A helical surface that mixes hydrophobic side chains with charged ones poses an awkward chemical problem. A binder has to cover the greasy parts while leaving the nearby acids and bases with either water or a suitable partner. Here the surface belongs to a RelE/ParE family toxin from a type II toxin-antitoxin system in Cyclobacteriaceae, and the binder is a nanobody. Every structure and binding verdict below comes from computation, not from experiment.

Target sequence: MKYSLHFIEEARLDIKEAFQWYDSKLPELGNSFLDSLYKSLEVIERNPYQYQIQLRSIRKAVLKRFPYLVIFTIKGQRVIVLGVIHSSRNPTVWKKRT

Starting nanobody: QVQLVESGGGLVQAGGSLRLSCAASGSIGRIYSMGWYRQAPGKQREVVATSVSDEITIYADSVKGRFTISRDNDKNTVDLQMNNLKPEDTADYYCRATQRKSALYIEAYWGQGTQVTVSS

In silico complex, binder last:
């Protein structure tokens, strides 16, 4: 069974900000971030329930090679990405985004 | 295996416009991102614009408001409309696409490039 991915506006902005940050530091680093993100999103899309609930219905996945978390919830056949957040950030950042 | 073919490059005067096109062909599975990158002589390759998952578009700050990326998932094409071109836009422009190869692997593909020259 395959889920569809959806992003709230704040999550789309998270991705743009992270990409621009890495791209400004080294050539190709922004691409590496996006590729790592895409790999994580594909895993989530295939089996989002494998991820432990953190709070209420919110789950998180850790990106490989980058200190970022994908914060999401599941509604029916939809995976709703609530955030792509630096792992050092205060959790209240995504808790406001339901 | 995926092949990417760019077209639409050329010589244009400052203030002019060009439209680049990139078409993916071959063993096409799900393409999650398609975008445009450029490399000027003596410089590192940089992103110009990229489309991720149809919901996310990223532009380099230097091209915002002047360039527009558009993607056609039925044709597996990505176009770059470049308006108000400046001499600093002179570069080789490359198409990049990524697709899933297996359950755990994605693969990135690059085109051969198309030259854009903007004269003053």
């Amino acid at each position: 069974m395959k889920y569809s991915l959806h992003f709230i506006e704040e999550a789309r902005l998270d991705i743009k900000e992270a990409f621009q940050w890495y791209d400004s530091k080294l050539p190709e680093l922004g691409n590496s971030f996006l590729d790592s993100l895409y790999k994580s999103l594909e895993v989530i899309e295939r089996n989002p329930y494998q991820y432990q609930i953190q709070l209420r219905s919110i789950r998180k996945a850790v990106l490989k090679r980058f200190p970022y978390l994908v914060i999401f919830t599941i509604k029916g056949q939809r995976v709703i990405v609530l955030g792509v957040i630096h792992s050092s950030r205060n959790p209240t950042v995504w808790k406001k985004r339901t | 295996q995926v092949q990417l073919v760019e077209s639409g490059g050329g010589l244009v005067q400052a203030g002019g416009s060009l439209r680049l096109s990139c078409a993916a062909s071959g063993s096409i599975g799900r393409i999650y991102s398609m975008g445009w990158y450029r490399q000027a002589p003596g410089k590192q390759r940089e992103v110009v614009a990229t489309s991720v998952s149809d919901e996310i578009t990223i532009y380099a700050d230097s091209v915002k408001g002047r360039f527009t990326i558009s993607r056609d998932n039925d044709k597996n094409t990505v176009d770059l409309q470049m308006n108000n071109l400046k001499p600093e836009d002179t570069a080789d422009y490359y198409c990049r696409a990524t697709q899933r190869k297996s359950a755990l692997y994605i693969e990135a593909y690059w085109g051969q490039g198309t030259q854009v020259t903007v004269s003053s």

Numbering runs sequentially along each chain, without an antibody scheme. Each step makes substitutions in the parent, meaning the best nanobody so far, beginning with the starting sequence.

## Step 1: Ile58 and Thr98

Ile58Thr/Thr98Lys changes a CDR2 residue resting on the target's Lys16, Phe19 and Leu34, and a CDR3 residue that grazes its Asp35. The pair is predicted to impair binding severely, so the parent stays. No reliable complex emerges. Threonine may cover the hydrophobic patch too poorly, but the lysine could also be responsible.

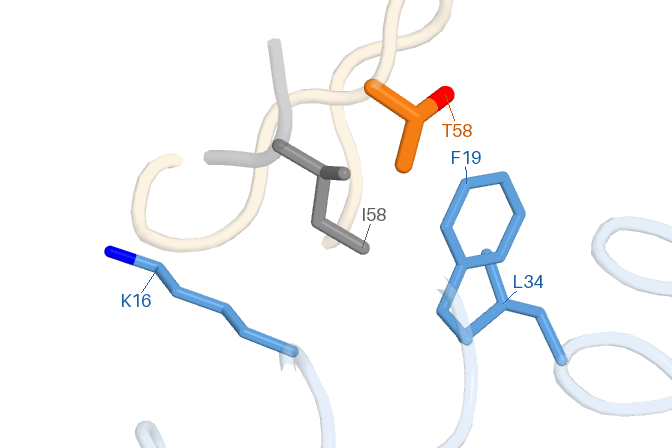
Ile58Thr beside target Lys16, Phe19 and Leu34, with the old side chain gray, the new one orange and the target's residues blue. Here and below, any dashes link polar atoms that lie close in one sampled model; the text goes by what most predictions agree on, which may be fewer bonds.

## Step 2: Tyr32 and Glu55

Next comes Tyr32Phe/Glu55Gln. In CDR1, Tyr32 hydrogen-bonds to target Asp35 and lies against Tyr38; in CDR2, Glu55 contacts target Phe7 and forms a salt bridge with Arg12. The modelled interaction is essentially unchanged, and neither substitution is kept. Phe32 retains the Tyr38 contact, while Gln55 makes backbone-mediated hydrogen bonds with target Leu5 and Arg12, perhaps offsetting the lost polar contacts.

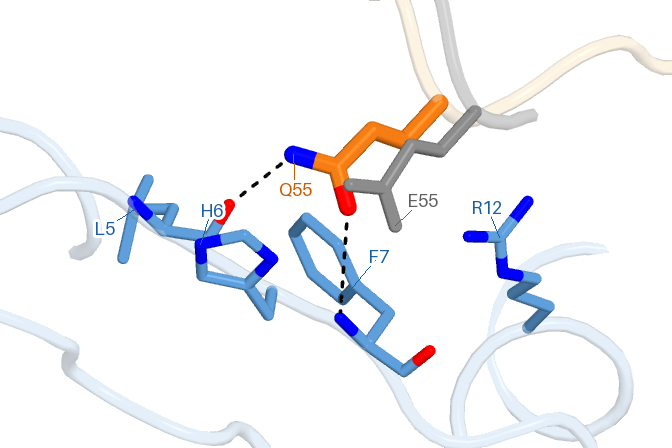
Glu55Gln with target Leu5, His6, Phe7 and Arg12.

## Step 3: Ile58 and Ile106

Ile58Glu/Ile106Glu puts acids in place of Ile58, over target Phe19, and CDR3's Ile106, which touches target Asp35, Tyr38 and Lys39. This variant underperforms badly in silico and is dropped. Its placement is uncertain. Both sites offer a target lysine, but burying carboxylates beside aromatic rings probably costs more than a salt bridge could repay.

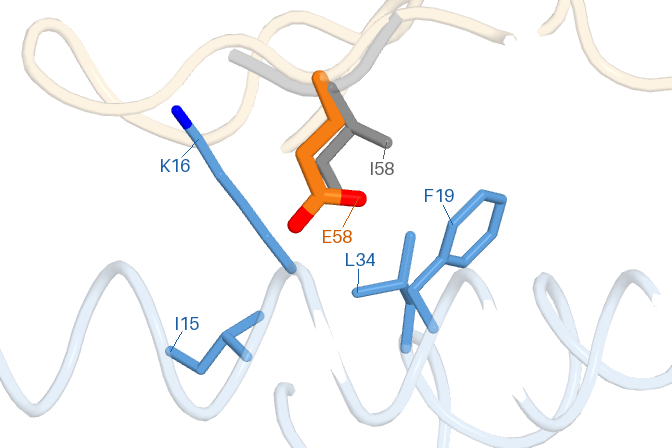
Ile58Glu laid onto the parent's pose, near target Ile15, Lys16, Phe19 and Leu34.

## Step 4: Tyr32 and Arg96

Tyr32Phe/Arg96Lys alters two partners of target Asp35: the Tyr32 hydroxyl and CDR3's Arg96, which also touches target Asn31. The combination is predicted to be damaging and is set aside. There is no trustworthy model of the complex. Since Phe32 was tolerated in step 2, suspicion falls on the shorter lysine, or on disturbing both partners at once.

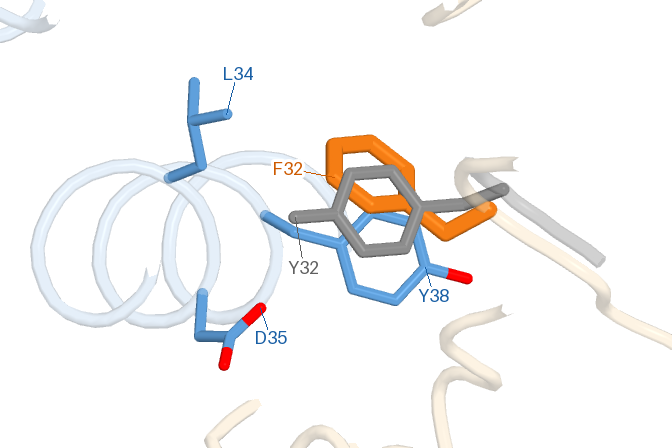
Tyr32Phe laid onto the parent's pose, near target Leu34, Asp35 and Tyr38.

## Step 5: Val52 and Ile106

In Val52Phe/Ile106Thr, the CDR2 valine touches only target Leu34, while the isoleucine spans target Asp35, Tyr38 and Lys39. The modelled interaction gets much stronger, and this becomes the parent. Phe52 reaches target Leu34, Leu37, Tyr38 and Leu41, whereas Thr106 makes only glancing contact. The ring plausibly fills hydrophobic space that valine left open, although the two substitutions are not tested separately.

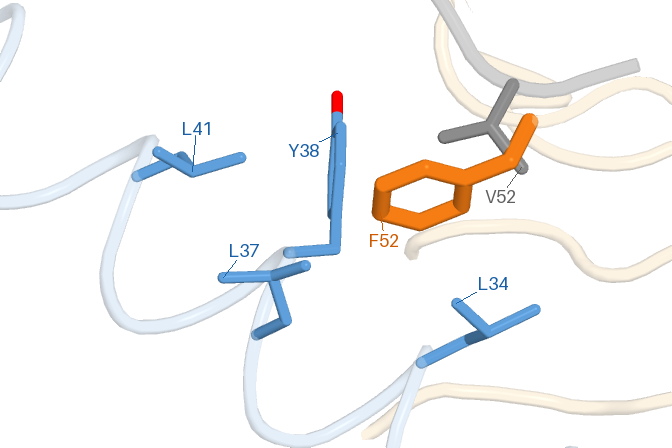
Val52Phe among target Leu34, Leu37, Tyr38 and Leu41.

## Step 6: Arg30 and Ile58

Arg30Lys/Ile58Tyr swaps a CDR1 arginine with no stable contact in this parent, along with the isoleucine against target Lys16 and Phe19. The predicted damage is large, and the parent stands. The variant cannot be placed with confidence. Tyrosine may fit poorly in the isoleucine's space, but there are no dependable contacts to confirm that.

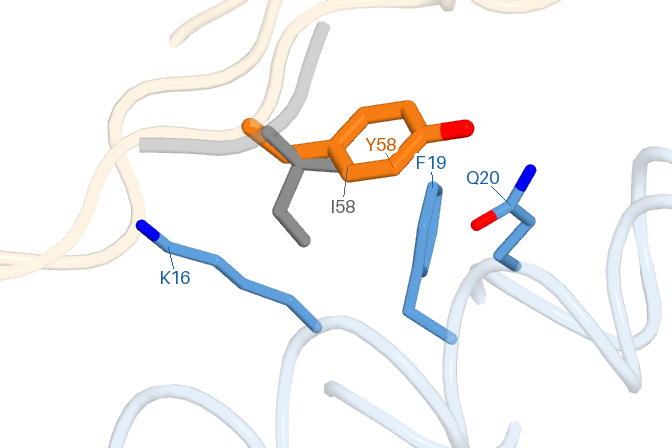
Ile58Tyr with target Lys16, Phe19 and Gln20.

## Step 7: Ser53

Ser53Ile acts alone, on a CDR2 serine that just brushes target Tyr38. It is predicted to improve binding and is carried forward. Ile53 lies against both Phe7 and Tyr38 of the target, probably extending the hydrophobic contact beside the binder's Phe52. The loop also adjusts, with Asp54 taking over from Glu55 as the partner of target Arg12.

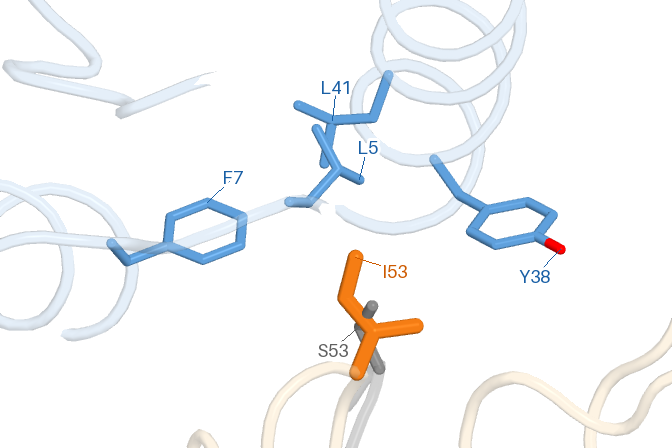
Ser53Ile with target Leu5, Phe7, Tyr38 and Leu41.

## Step 8: Phe52 and Thr98

Phe52Leu/Thr98Ala trims the ring lying against target Leu34, Leu37, Tyr38 and Leu41, plus the threonine at the edge of Asp35. The parent outperforms this variant by a wide margin in silico and is retained. Leu52 no longer reaches target Leu37 or Leu41, neighbouring CDR2 contacts fall away, and Ala98 has no stable partner. Hydrophobicity alone seems insufficient at position 52; reach probably matters too.

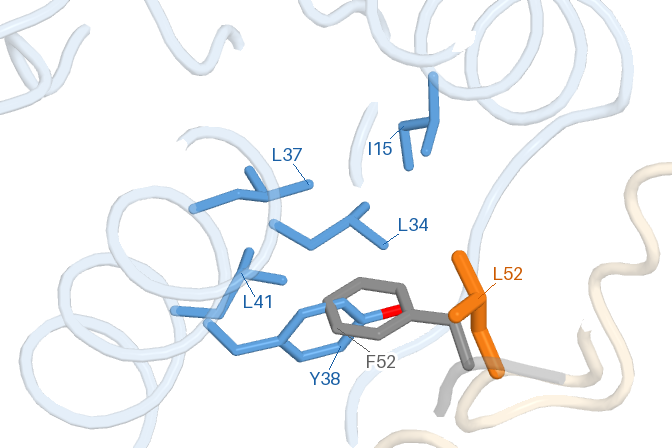
Phe52Leu with target Ile15, Leu34, Leu37, Tyr38 and Leu41.

## Step 9: Ser33 and Ile56

Ser33Gly/Ile56Leu involves a CDR1 serine skimming target Leu34 and a CDR2 isoleucine against target Phe7, Arg12 and Ile15. The modelled interaction gets weaker, so both are discarded. Leu56 trades the Phe7 contact for Lys16, and Gly33 makes no lasting contact. Either the changed branching or a more flexible CDR1 could explain the loss.

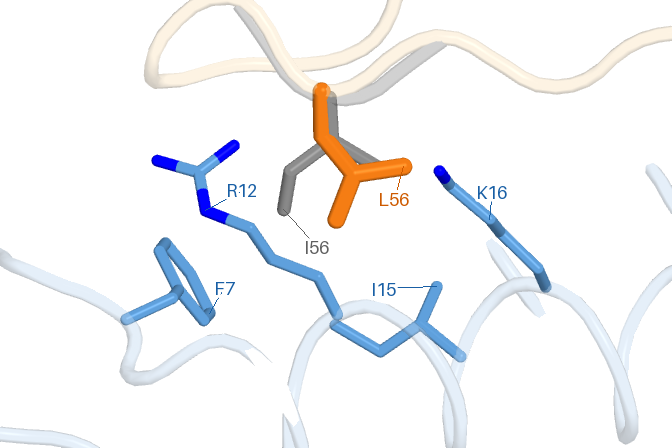
Ile56Leu with target Phe7, Arg12, Ile15 and Lys16.

## Step 10: Asp54 and Arg100

Asp54Gly/Arg100Ser removes two charges. Asp54 touches target Phe7 and pairs with Arg12; CDR3's Arg100 pairs with target Glu42 and lies along Tyr38 and Lys39. The change is predicted to be advantageous, giving a new parent. Gly54 keeps a backbone hydrogen bond to Arg12, Ser100 hydrogen-bonds to Lys39 and Glu42, and the binder's Ser102 gains a backbone hydrogen bond to Lys39. Removing a positive charge beside that lysine may help, though the glycine may contribute too.

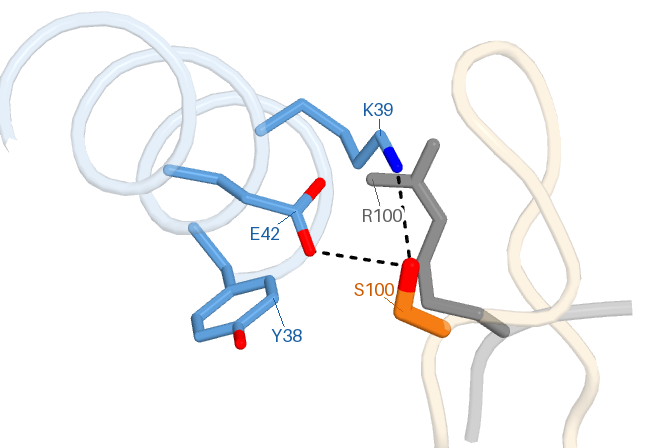
Arg100Ser with target Tyr38, Lys39 and Glu42.

## Step 11: Tyr32 and Ile56

Tyr32Lys/Ile56Tyr replaces the tyrosine on target Asp35 and Tyr38, and the isoleucine on target Phe7, Arg12, Ile15 and Lys16. Binding is predicted to be greatly impaired, and the pair is rejected. Lys32 finds a salt bridge to target Glu42 but leaves Asp35. Tyr56 loses Phe7 and Lys16, and neighbouring CDR2 contacts shift. New charge pairs apparently cannot make up for the disrupted fit.

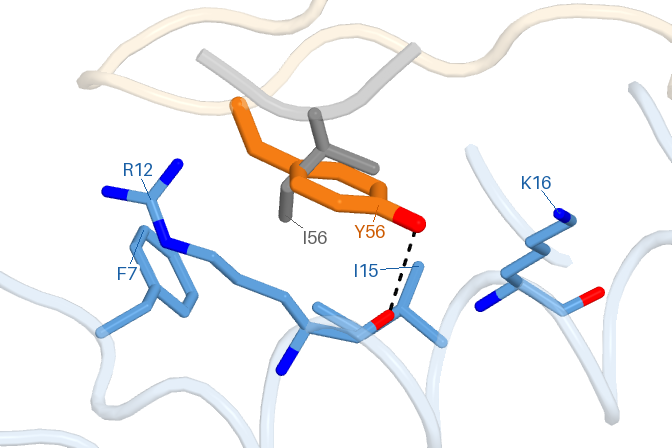
Ile56Tyr with target Phe7, Arg12, Ile15 and Lys16.

## Step 12: Ser100 and Tyr105

Ser100Leu/Tyr105Arg changes the serine bonded to target Lys39 and Glu42, and a CDR3 tyrosine that only grazes Lys39. The pair is predicted to be tolerated, without a gain, so the parent remains. Leu100 rests against target Tyr38 and Glu42, and Arg105 finds no regular partner. The serine's hydrogen bonds therefore look replaceable by nonpolar contact.

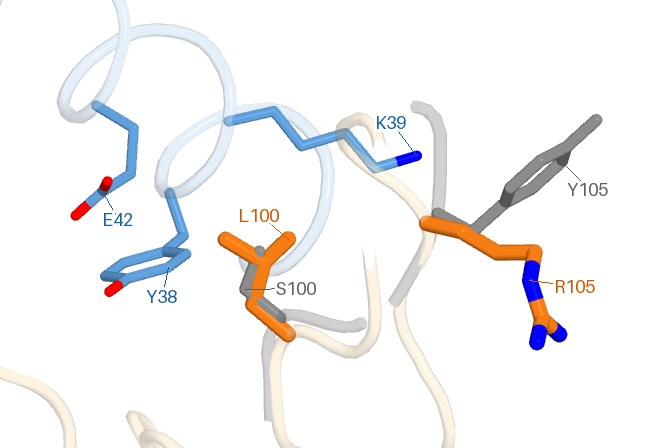
Ser100Leu/Tyr105Arg with target Tyr38, Lys39 and Glu42.

## Step 13: Ile58 and Arg96

Ahead of Ile58Thr/Arg96Gln, the isoleucine covers target Lys16, Phe19 and Gln20, while the arginine touches target Asn31 and now pairs with Glu28. The variant falls far below the parent in silico and is not kept. No credible binding geometry results. It gives up both hydrophobic surface and a charge, and either could matter.

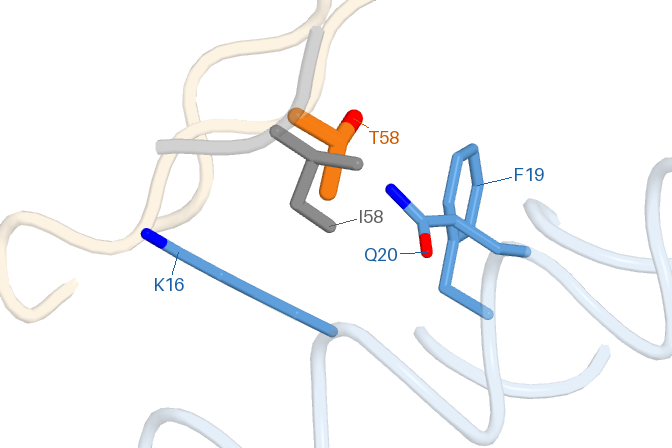
Ile58Thr with target Lys16, Phe19 and Gln20.

## Step 14: Ile53 and Tyr105

Ile53Leu/Tyr105Phe makes conservative swaps at the residue touching target Phe7 and Tyr38 and the one brushing Lys39. Predicted binding holds level, and the parent is unchanged. Leu53 reaches the same aromatic rings, and Phe105 stays peripheral. Position 53 appears to accept either branched hydrocarbon.

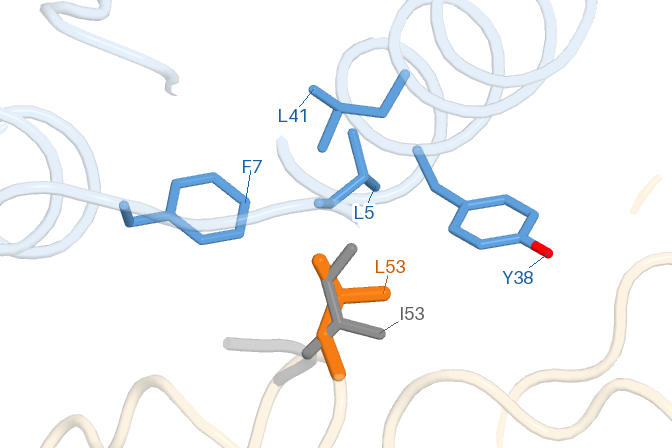
Ile53Leu with target Leu5, Phe7, Tyr38 and Leu41.

## Step 15: Phe52 and Gly54

Phe52Val/Gly54Asp restores two starting residues, replacing the ring over the target's leucines and Tyr38, and the glycine bonded to Arg12. The reversion underperforms in silico and is dropped. Val52 reaches only target Leu34, and Asp54 has no stable contact, with the binder's Glu55 pairing with Arg12 instead. This fits steps 5 and 8 in favouring phenylalanine, though again a second substitution is involved.

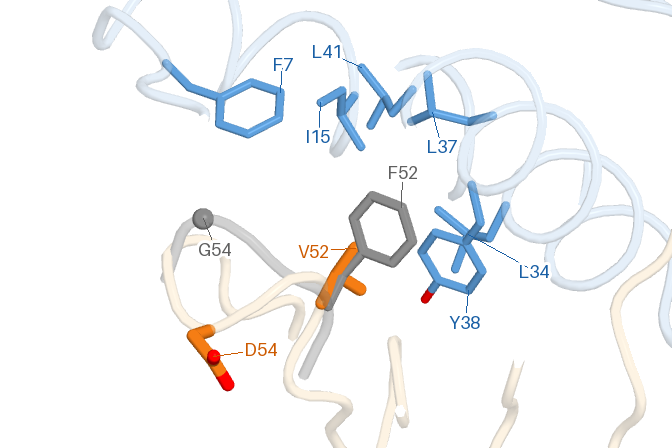
Phe52Val/Gly54Asp with target Phe7, Ile15, Leu34, Leu37, Tyr38 and Leu41.

## Step 16: Thr50 and Ile58

Thr50Val/Ile58Tyr changes two CDR2 residues resting on target Phe19, with Ile58 also touching Lys16 and Gln20. The pair is predicted to impair binding, so neither is adopted. Val50 hardly reaches Phe19, Tyr58 loses Lys16, and the binder's Tyr59 loses its backbone hydrogen bond to Gln20. The extra bulk at 58 may nudge this stretch out of position.

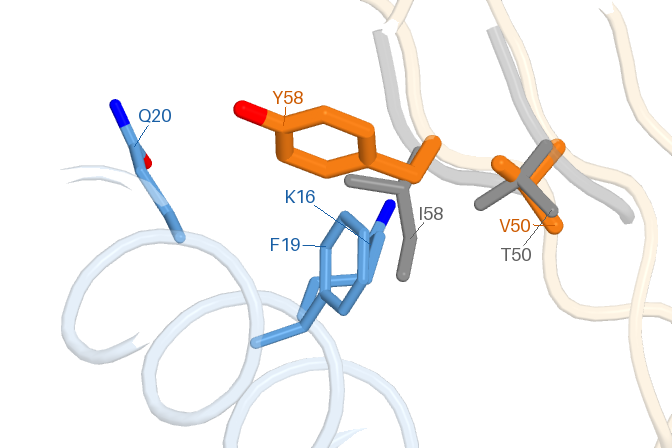
Thr50Val/Ile58Tyr with target Lys16, Phe19 and Gln20.

## Step 17: Ile53 and Ala103

Ile53Ser/Ala103Tyr exchanges the isoleucine on target Phe7 and Tyr38, and a CDR3 alanine with a backbone hydrogen bond to Lys39. The result is a weaker modelled interaction, and the parent is kept. Ser53 merely skims target Leu5 and Phe7, while Tyr103 touches target Arg46 in place of Lys39. Given step 7, lost hydrophobic contact at 53 is a likely contributor.

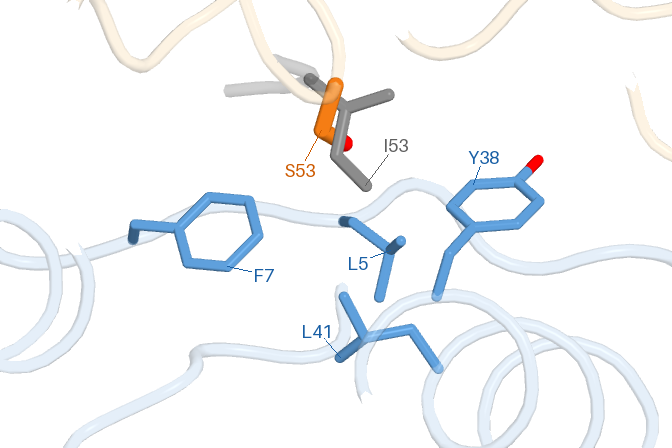
Ile53Ser with target Leu5, Phe7, Tyr38 and Leu41.

## Step 18: Leu104

Leu104Ile reshapes a CDR3 side chain in light contact with target Lys39. It makes no appreciable difference in silico and is not carried forward. Ile104 is just as marginal, so its branching probably has little to act on.

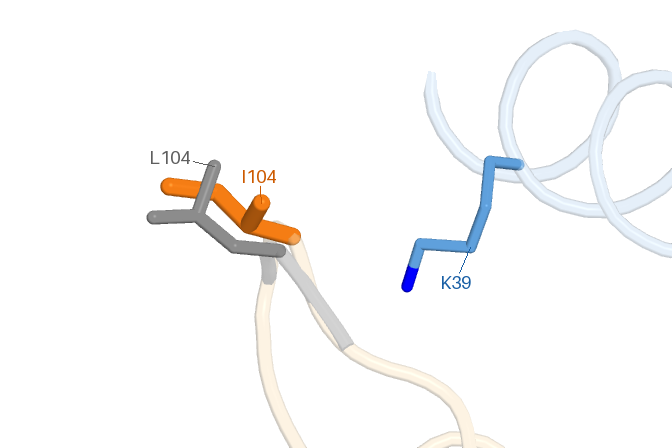
Leu104Ile beside target Lys39.

## Step 19: Arg30 and Tyr32

Arg30Glu/Tyr32Gly reverses a charge paired with target Glu42 and Glu45 and removes the ring against target Asp35 and Tyr38. The combination is predicted to be damaging, leaving the parent in place. Glu30 gains a salt bridge to target Lys2 but sits close to both glutamates, and Gly32 scarcely touches Tyr38. Repulsion and lost aromatic contact could each contribute.

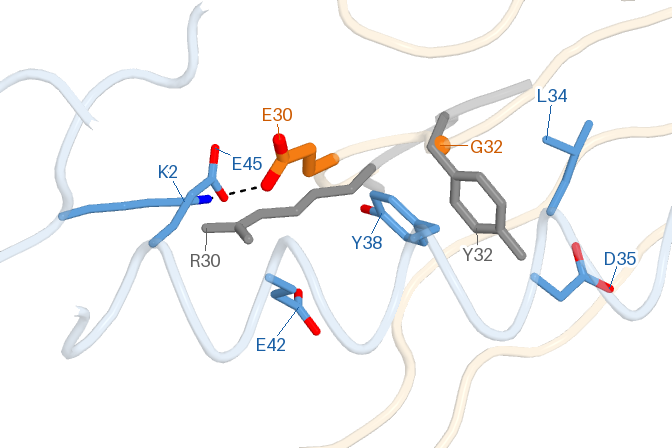
Arg30Glu/Tyr32Gly with target Lys2, Leu34, Asp35, Tyr38, Glu42 and Glu45.

## What this target asks of a binder

The best design is the parent from step 10, carrying Val52Phe/Ser53Ile/Asp54Gly/Arg100Ser/Ile106Thr. It far outperforms the starting nanobody in silico, and its interface is predicted with confidence.

Final nanobody: QVQLVESGGGLVQAGGSLRLSCAASGSIGRIYSMGWYRQAPGKQREVVATSFIGEITIYADSVKGRFTISRDNDKNTVDLQMNNLKPEDTADYYCRATQSKSALYTEAYWGQGTQVTVSS

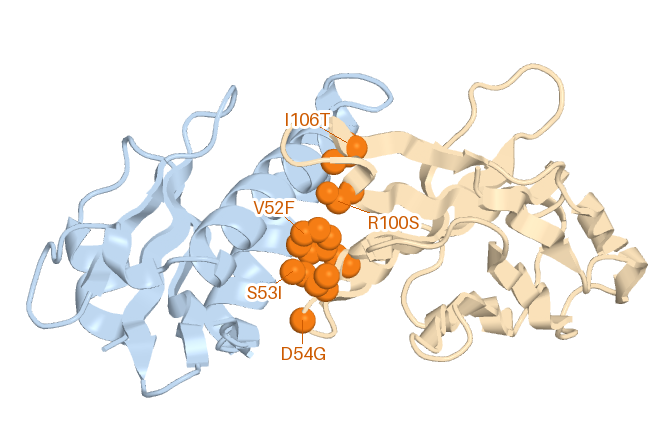
The final complex, with the target pale blue, the binder pale orange and side chains that differ from the start as orange spheres.

The predictions favour an interface built on hydrophobic CDR2 side chains. Position 52 suits phenylalanine, which spans target Leu34, Leu37, Tyr38 and Leu41. Position 53 suits isoleucine or leucine against target Phe7 and Tyr38. Isoleucine is the preferred choice at 56, by target Phe7 and Ile15, and at 58, by target Phe19. Every variant replacing either one fares worse, although each also carries a second substitution.

Around that core, the models favour keeping Arg30 near target Glu42 and Glu45, an aromatic ring at 32 against target Tyr38, and Arg96 near target Glu28 and Asn31. The best design has glycine at 54 and an uncharged residue at 100, where serine and leucine both appear acceptable. Positions 104 and 105 seem permissive.

The predictions argue against shrinking the side chains at 52 and 53, putting polar or bulky groups at 56 and 58, and placing an acid beside the target's glutamates. On this surface, they favour a close hydrophobic fit over additional salt bridges.